# Nanobody design against a putative bacterial monooxygenase

Target sequence: MSLTIVASFQAHPGKGDALQEVLRGLIAPTLAEDGCVQYDLHRNNSDPDHFLFYETWETRPLWRDHAASDHIAAFGALKDELVAEMVVHEMSRVD

Starting nanobody, numbered sequentially rather than by an antibody scheme: QVQLVESGGGLVQPGRSLRLSCAASGYTVSEYPNAWYRQAPGKQRELVASILGSGLTLYADSVKGRFTISRDNGKNTVYLQMNSLKPEDTAVYYCNVLFRGYWGQGTQVTVSS

Folding the sequences together gives this model.
Amino acid sequence: MSLTIVASFQAHPGKGDALQEVLRGLIAPTLAEDGCVQYDLHRNNSDPDHFLFYETWETRPLWRDHAASDHIAAFGALKDELVAEMVVHEMSRVD
Amino acid sequence: QVQLVESGGGLVQPGRSLRLSCAASGYTVSEYPNAWYRQAPGKQRELVASILGSGLTLYADSVKGRFTISRDNGKNTVYLQMNSLKPEDTAVYYCNVLFRGYWGQGTQVTVSS
């Protein structure tokens, strides 16, 4: 059964463009990971400092491997300067 | 083909300065985030500084106020100005296209006291 991830990022005020650049950098390496089915970045039309990744993974273990990846570690090193709040929801699709 | 060539390392006394250079080819430094990492003996490689395509700079806490990352788009080169060097800054310094698997060969910085 596939896993849906909804990850929400609130940038520090005025850091939206910088956060977008960093989050966009995660797309190509993440799509190359085993088990990544979908990795779509969205920017909130009403709050330019707010972003969302909509993700689909084949399994939860493969998503956990992603969380341990070098590119996620690199993002983690930048997070405090860019991100005021991050929320991750693990979900199952309801047909 | 992406290539990154670091230079400018050396042996210096504490309190002195060095400027590292990263000559890039195969991509444009202003189009991607670029970064400097370092690895001390027996330690994991750690991010030191990054410069985003926008020009925004970000630093590890251990180097804030002492190190400055910059770039020269005309030379397609990224720099790390390292001031007030300390023995704990001793490491091999690598430049990197952030979030990509492209690394230079590294340049040794040794701060001897």
């Amino acid at each position: 059964m596939s896993l849906t991830i909804v990850a929400s990022f609130q940038a520090h005020p005025g850091k939206g463009d910088a956060l977008q650049e960093v989050l966009r950098g995660l797309i190509a390496p993440t799509l190359a990971e085993d088990g990544c089915v979908q990795y779509d970045l969205h920017r909130n039309n009403s709050d330019p400092d707010h972003f969302l990744f909509y993700e689909t993974w084949e399994t939860r273990p493969l998503w956990r491997d992603h969380a341990a990846s070098d590119h996620i570690a690199a993002f983690g090193a930048l997070k405090d300067e860019l991100v005021a709040e991050m929320v991750v929801h693990e979900m199952s699709r309801v047909d | 083909q992406v290539q990154l060539v670091e230079s400018g390392g050396g042996l210096v006394q504490p309190g002195r300065s060095l400027r590292l250079s990263c000559a890039a080819s195969g991509y444009t430094v202003s189009e991607y985030p670029n970064a400097w990492y370092r690895q001390a003996p027996g330690k994991q490689r750690e991010l030191v500084a990054s410069i985003l395509g926008s020009g925004l700079t970000l630093y590890a806490d251990s180097v804030k106020g002492r190190f400055t990352i910059s770039r020269d788009n005309g030379k397609n080169t990224v720099y790390l100005q390292m001031n007030s060097l300390k023995p704990e800054d001793t490491a091999v310094y690598y430049c990197n296209v952030l979030f990509r698997g492209y690394w230079g060969q590294g340049t040794q910085v040794t701060v001897s006291s």

All structures and binding effects here, however plausible, are computed rather than measured.

## Variant 1

How does the nanobody fare with G53H and L58Y in CDR2, plus L98F in CDR3?

Result: The calculation strongly disfavors it, so the starting design remains the incumbent, the best so far. Originally, G53 makes a backbone hydrogen bond to target E21, L58 rests against target L78, E81 and L82, and L98 only grazes the surface. Bulky rings may crowd the interface, but no reliable pose shows which mutation matters.

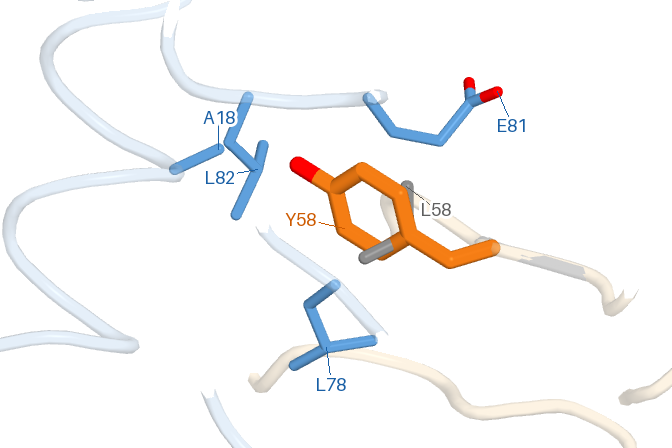
L58Y, overlaid on the earlier pose near target A18, L78, E81 and L82, with the old side chain gray, the new orange and target residues blue. These views use one predicted model apiece and draw its polar contacts as dashes; the text follows the consensus of the predictions, so the two can differ.

## Variant 2

What happens with G53N, L58I and the CDR3 mutation F99V?

Result: Binding is predicted to weaken greatly, and the pose is uncertain. The incumbent's F99 nestles among target V22, G25, L26, H71, A74 and F75. Valine probably cannot span that patch, though the other mutations may contribute.

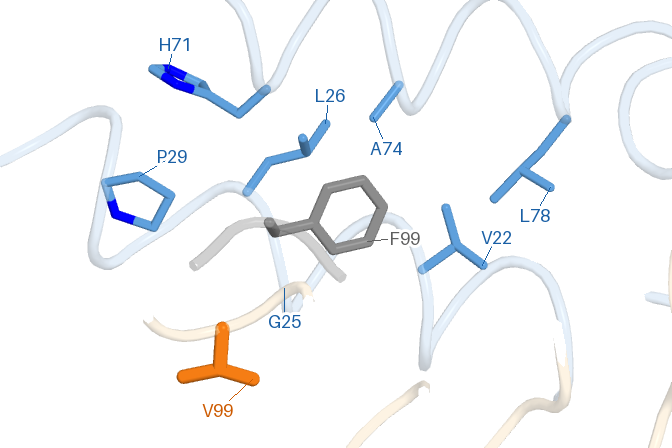
F99V, overlaid on the earlier pose near target V22, G25, L26 and H71.

## Variant 3

What does S54P do in CDR2?

Result: It is predicted to destabilize the complex, with no dependable pose. S54 makes a backbone hydrogen bond to target E21. Proline lacks an amide hydrogen and constrains the backbone, either of which could disturb that arrangement.

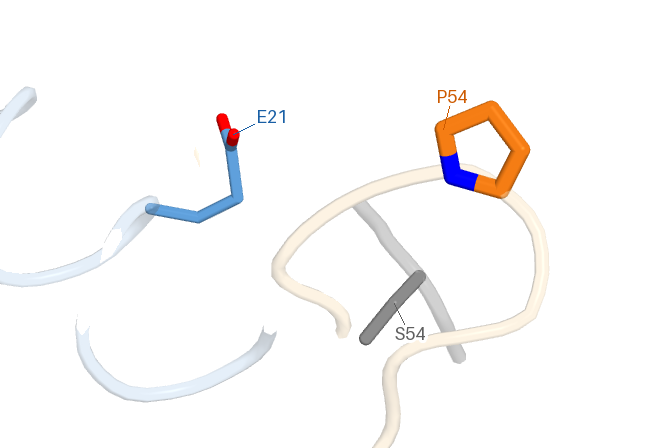
S54P beside target E21.

## Variant 4

How does L52V in CDR2 compare with the incumbent?

Result: It is a poorer predicted binder. L52 lies against target A18 and V22, small nonpolar residues that shorter, β-branched valine may struggle to reach. The variant's pose is too uncertain to confirm this.

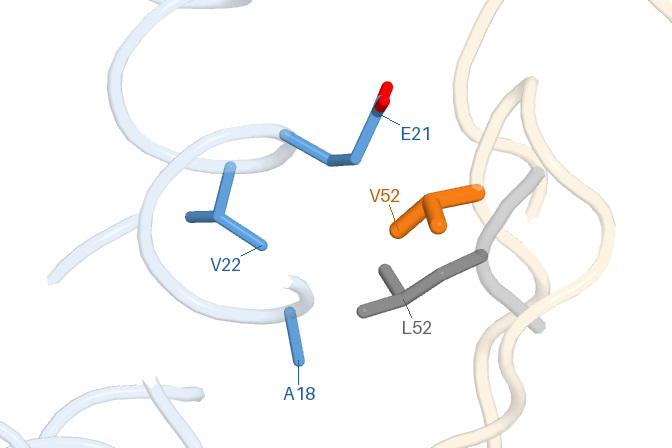
L52V near target A18, E21 and V22.

## Variant 5

What follows from pairing L56R in CDR2 with L98M?

Result: The pair is disfavored by the calculation. Both leucines only brush the target, whereas R56 settles against target A18 and M98 against target A74 and L78. The added contacts do not explain the decline.

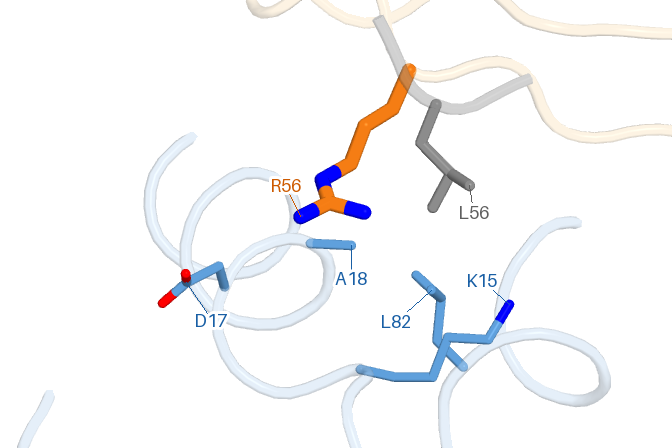
L56R near target K15, D17, A18 and L82.

## Variant 6

What is the effect of F99L and R100L in CDR3?

Result: By the model, this variant is far less likely to bind, and its placement is unresolved. R100 merely skims target A28, so losing the extensively packed F99 ring is the likelier cause. Hydrophobicity alone may not suffice there.

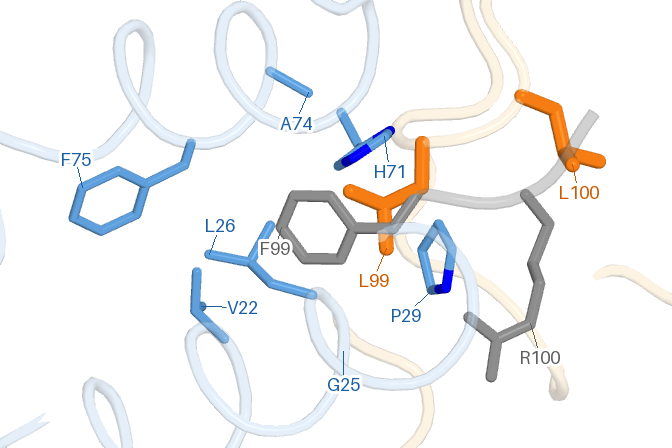
F99L and R100L, with target V22, G25, L26, P29 and H71.

## Variant 7

How does G53H perform alongside F99N?

Result: The combination is predicted to destabilize the complex severely, leaving no trustworthy pose. Asparagine brings a small polar amide to F99's mostly nonpolar site, while histidine could disrupt G53's bond to target E21. Their effects cannot be separated.

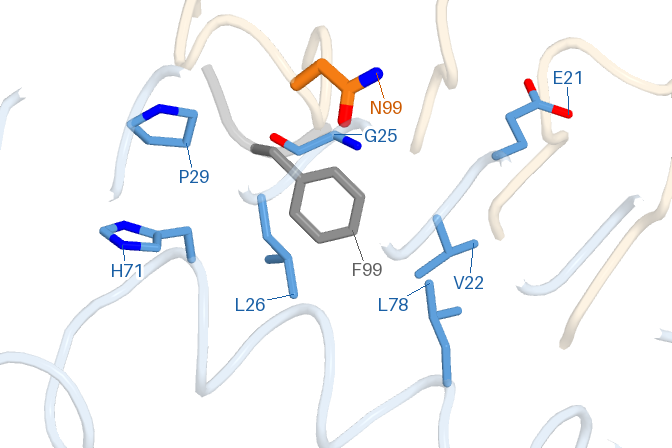
F99N, overlaid on the earlier pose near target V22, G25, L26 and H71.

## Variant 8

What does F99H do alone?

Result: This is a much poorer predicted binder, again without a reliable pose. Here the loss belongs to position 99. Histidine is aromatic but smaller and more polar, suggesting that the patch around target V22 and L26 wants a large, nonpolar ring.

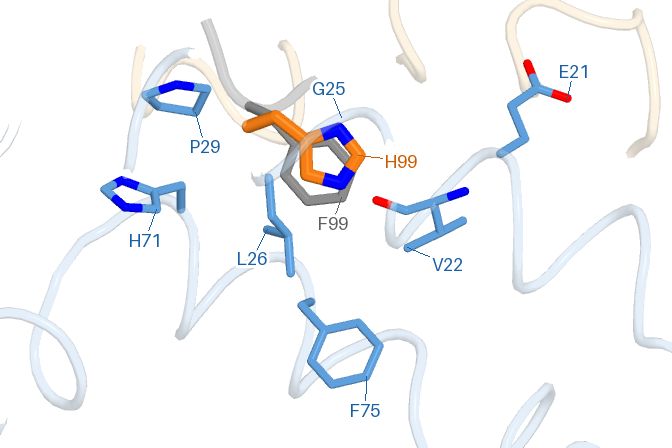
F99H near target V22, G25, L26, H71 and F75.

## Variant 9

How does the calculation judge S54K?

Result: It disfavors the mutation. K54 trades the backbone hydrogen bond to target E21 for a salt bridge with target D17. Binder Y37 and L47 gain contact with target A74, but binder D61 approaches the similarly negative target D80. The salt bridge may not repay that repulsion and the lost bond.

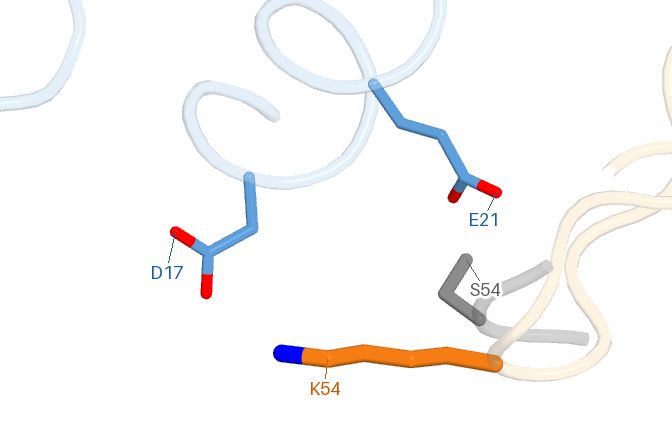
S54K with target D17 and E21.

## Variant 10

What happens with G53T alone?

Result: It is predicted to strengthen binding and becomes the incumbent. T53 keeps the backbone hydrogen bond to target E21, adds a side-chain one and sits snugly against that residue. A hydroxyl suits a carboxylate, which plausibly outweighs losing binder S54's bond to E21 and binder F99's contact with target F75.

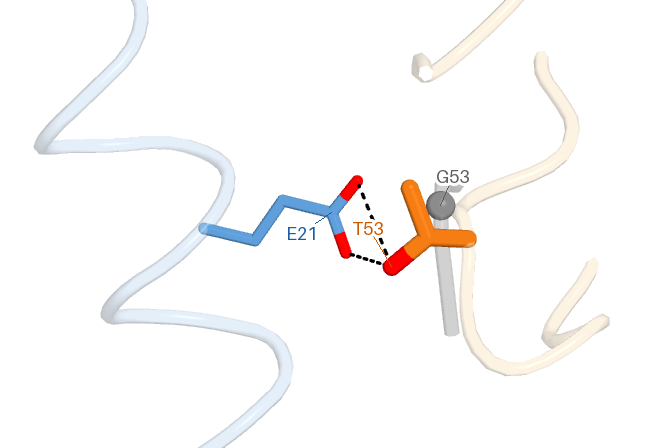
G53T beside target E21.

## Variant 11

With T53 carried forward, what do S54V and L58D do?

Result: They are predicted to weaken binding. V54 reaches target A18, where serine only grazed target E21. D58 keeps leucine's contact with target L78 but loses its packing against E81 and L82, and puts negative charge near E81, a likely penalty. Binder L47 also loses target L78, and binder K64 its salt bridge to E81.

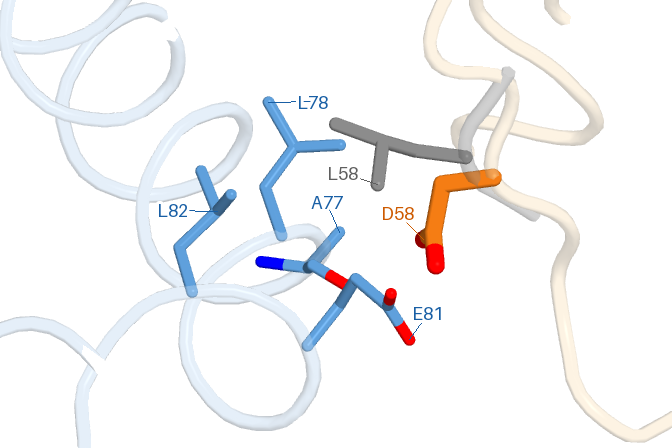
L58D near target A77, L78, E81 and L82.

## Variant 12

How does L52M combine with F99N?

Result: The calculation heavily disfavors the pair and cannot place it reliably. In the incumbent, L52 touches target A18, E21 and V22, while F99 covers target V22, G25, L26 and A74. Losing the ring could account for the drop, so methionine's own effect stays unknown.

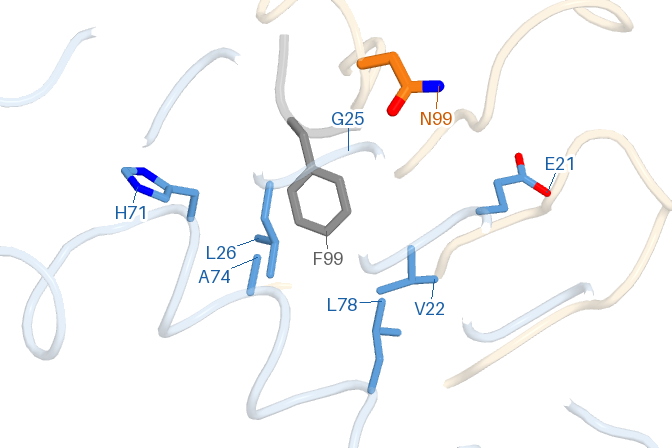
F99N, overlaid on the earlier pose near target V22, G25, L26 and A74.

## Variant 13

What comes of L52I with L98A?

Result: The variant is far less likely to bind, by the model, and its pose is doubtful. Isoleucine branches near the backbone, like valine, and may fit target A18 and V22 poorly. L98 hardly meets target L78, but might support CDR3 in a way alanine cannot.

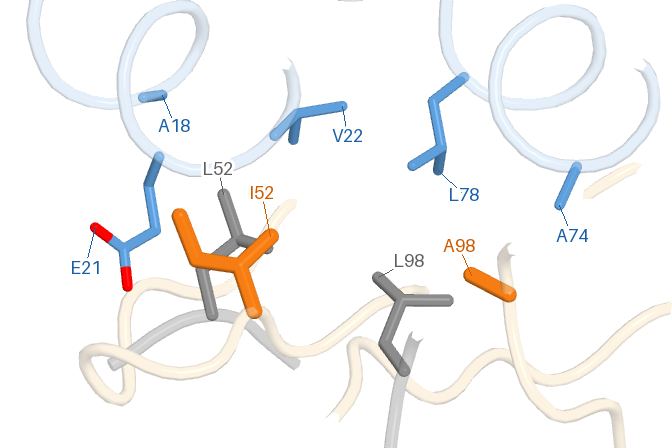
L52I and L98A, with target A18, E21, V22, A74 and L78.

## Variant 14

What if L98A instead accompanies S50R in CDR2?

Result: Predicted binding weakens sharply, and no convincing pose emerges. S50 lies at the edge of target L78, where a long, charged arginine may not fit. Since the previous variant shares L98A, that mutation is also suspect.

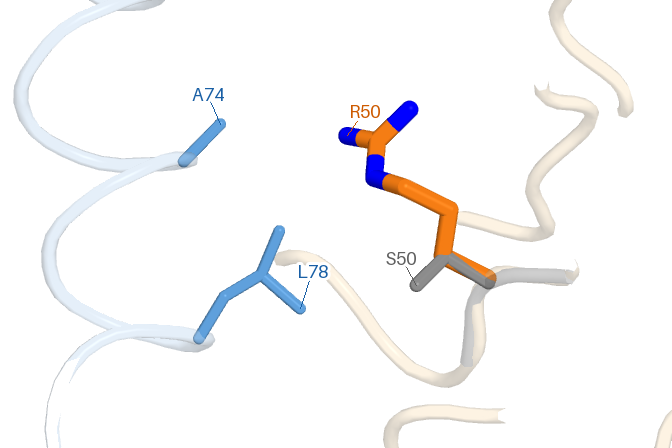
S50R, overlaid on the earlier pose near target A74 and L78.

## Variant 15

How do P33M in CDR1 and T57G in CDR2 fare?

Result: They make a much better predicted binder, the new incumbent. P33 touches target E21, while the longer, nonpolar M33 also reaches target V22. G57 just brushes target E81, with T57 having had no steady contact. Binder Y59 gains a backbone hydrogen bond to E81, and binder K64 exchanges its salt bridge for packing there. Methionine's reach and glycine's flexibility may both help, but neither is tested alone.

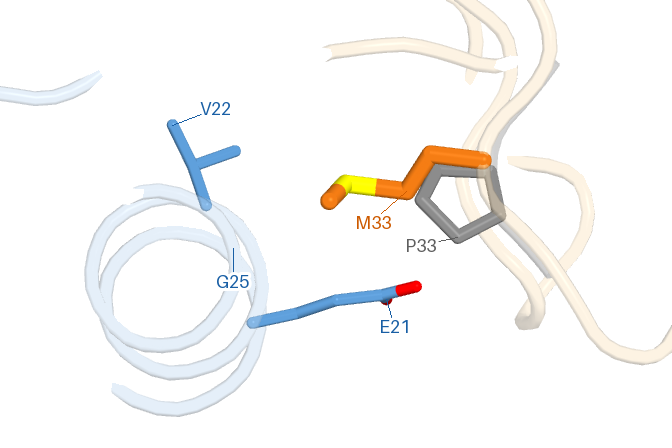
P33M near target E21, V22 and G25.

## Variant 16

With M33 and G57 retained, what do T53L and F99I do?

Result: Together they are predicted to destabilize the complex markedly. L53 keeps its packing and backbone bond with target E21 but loses the side-chain hydrogen bond. I99 still meets target G25, L26 and H71, yet gives up V22 and A74. Binder L47 and K64 also lose contacts. Relieving the repulsion between binder D61 and target D80 apparently cannot compensate.

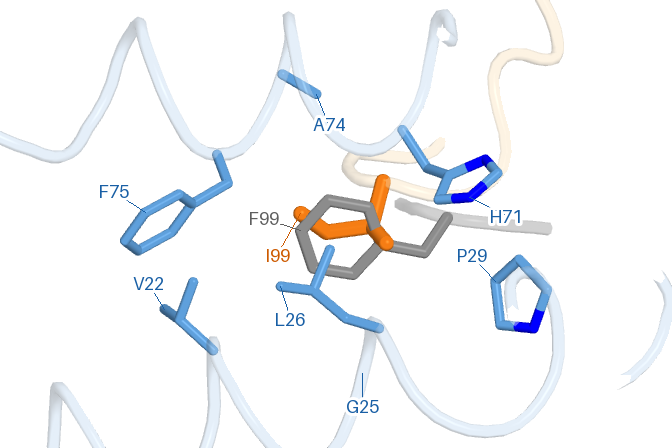
F99I near target V22, G25, L26, H71 and A74.

## Variant 17

What is the effect of Y32H in CDR1 with R100T and G101D in CDR3?

Result: The calculation favors this variant, which replaces the incumbent. None of these positions steadily touches the target before or after, so contacts do not explain the gain. Altered loop shape or a more negative overall charge might contribute.

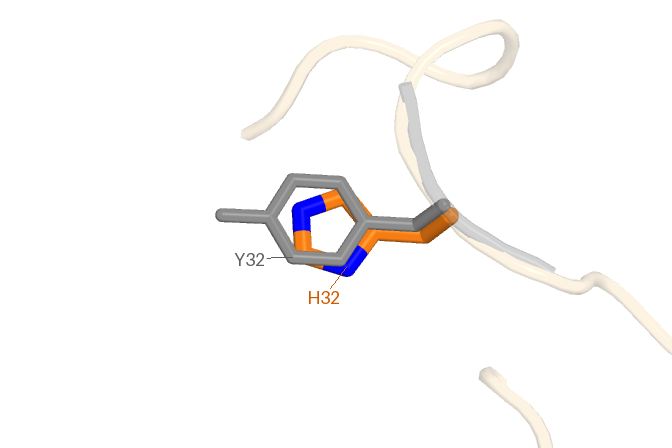
Y32H, with no target residue near enough to draw.

## What the predictions favor

Variant 17 is the best overall, carrying Y32H, P33M, G53T, T57G, R100T and G101D. It is a far better predicted binder than the start, and its interface is modelled with confidence.

Final sequence: QVQLVESGGGLVQPGRSLRLSCAASGYTVSEHMNAWYRQAPGKQRELVASILTSGLGLYADSVKGRFTISRDNGKNTVYLQMNSLKPEDTAVYYCNVLFTDYWGQGTQVTVSS

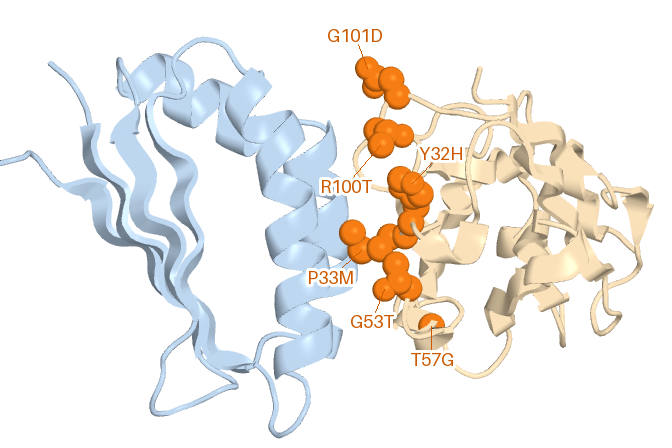
The final complex, with the target pale blue, the binder pale orange and side chains differing from the start as orange spheres.

The predictions favor nonpolar side chains against the target's helices, with hydrogen bonds to its glutamates. Binder position 99 wants phenylalanine against target V22, G25, L26, H71 and A74. Every variant replacing it fares far worse, although only histidine is tested alone.

Around target A18, E21 and V22, the model prefers leucine at binder position 52 and threonine's hydroxyl at 53, with methionine at 33 favored alongside glycine at 57. Along target A77, L78, E81 and L82, the best design keeps binder L47 and L58 and a small S50, while the Y59 backbone bonds to E81.

The calculations argue against smaller or polar residues at binder position 99, valine at 52, and proline or lysine at 54. Evidence from combined mutations also cautions against aspartate at 58, arginine at 50 and alanine at 98. Extra contacts or a new salt bridge do not by themselves ensure stronger predicted binding.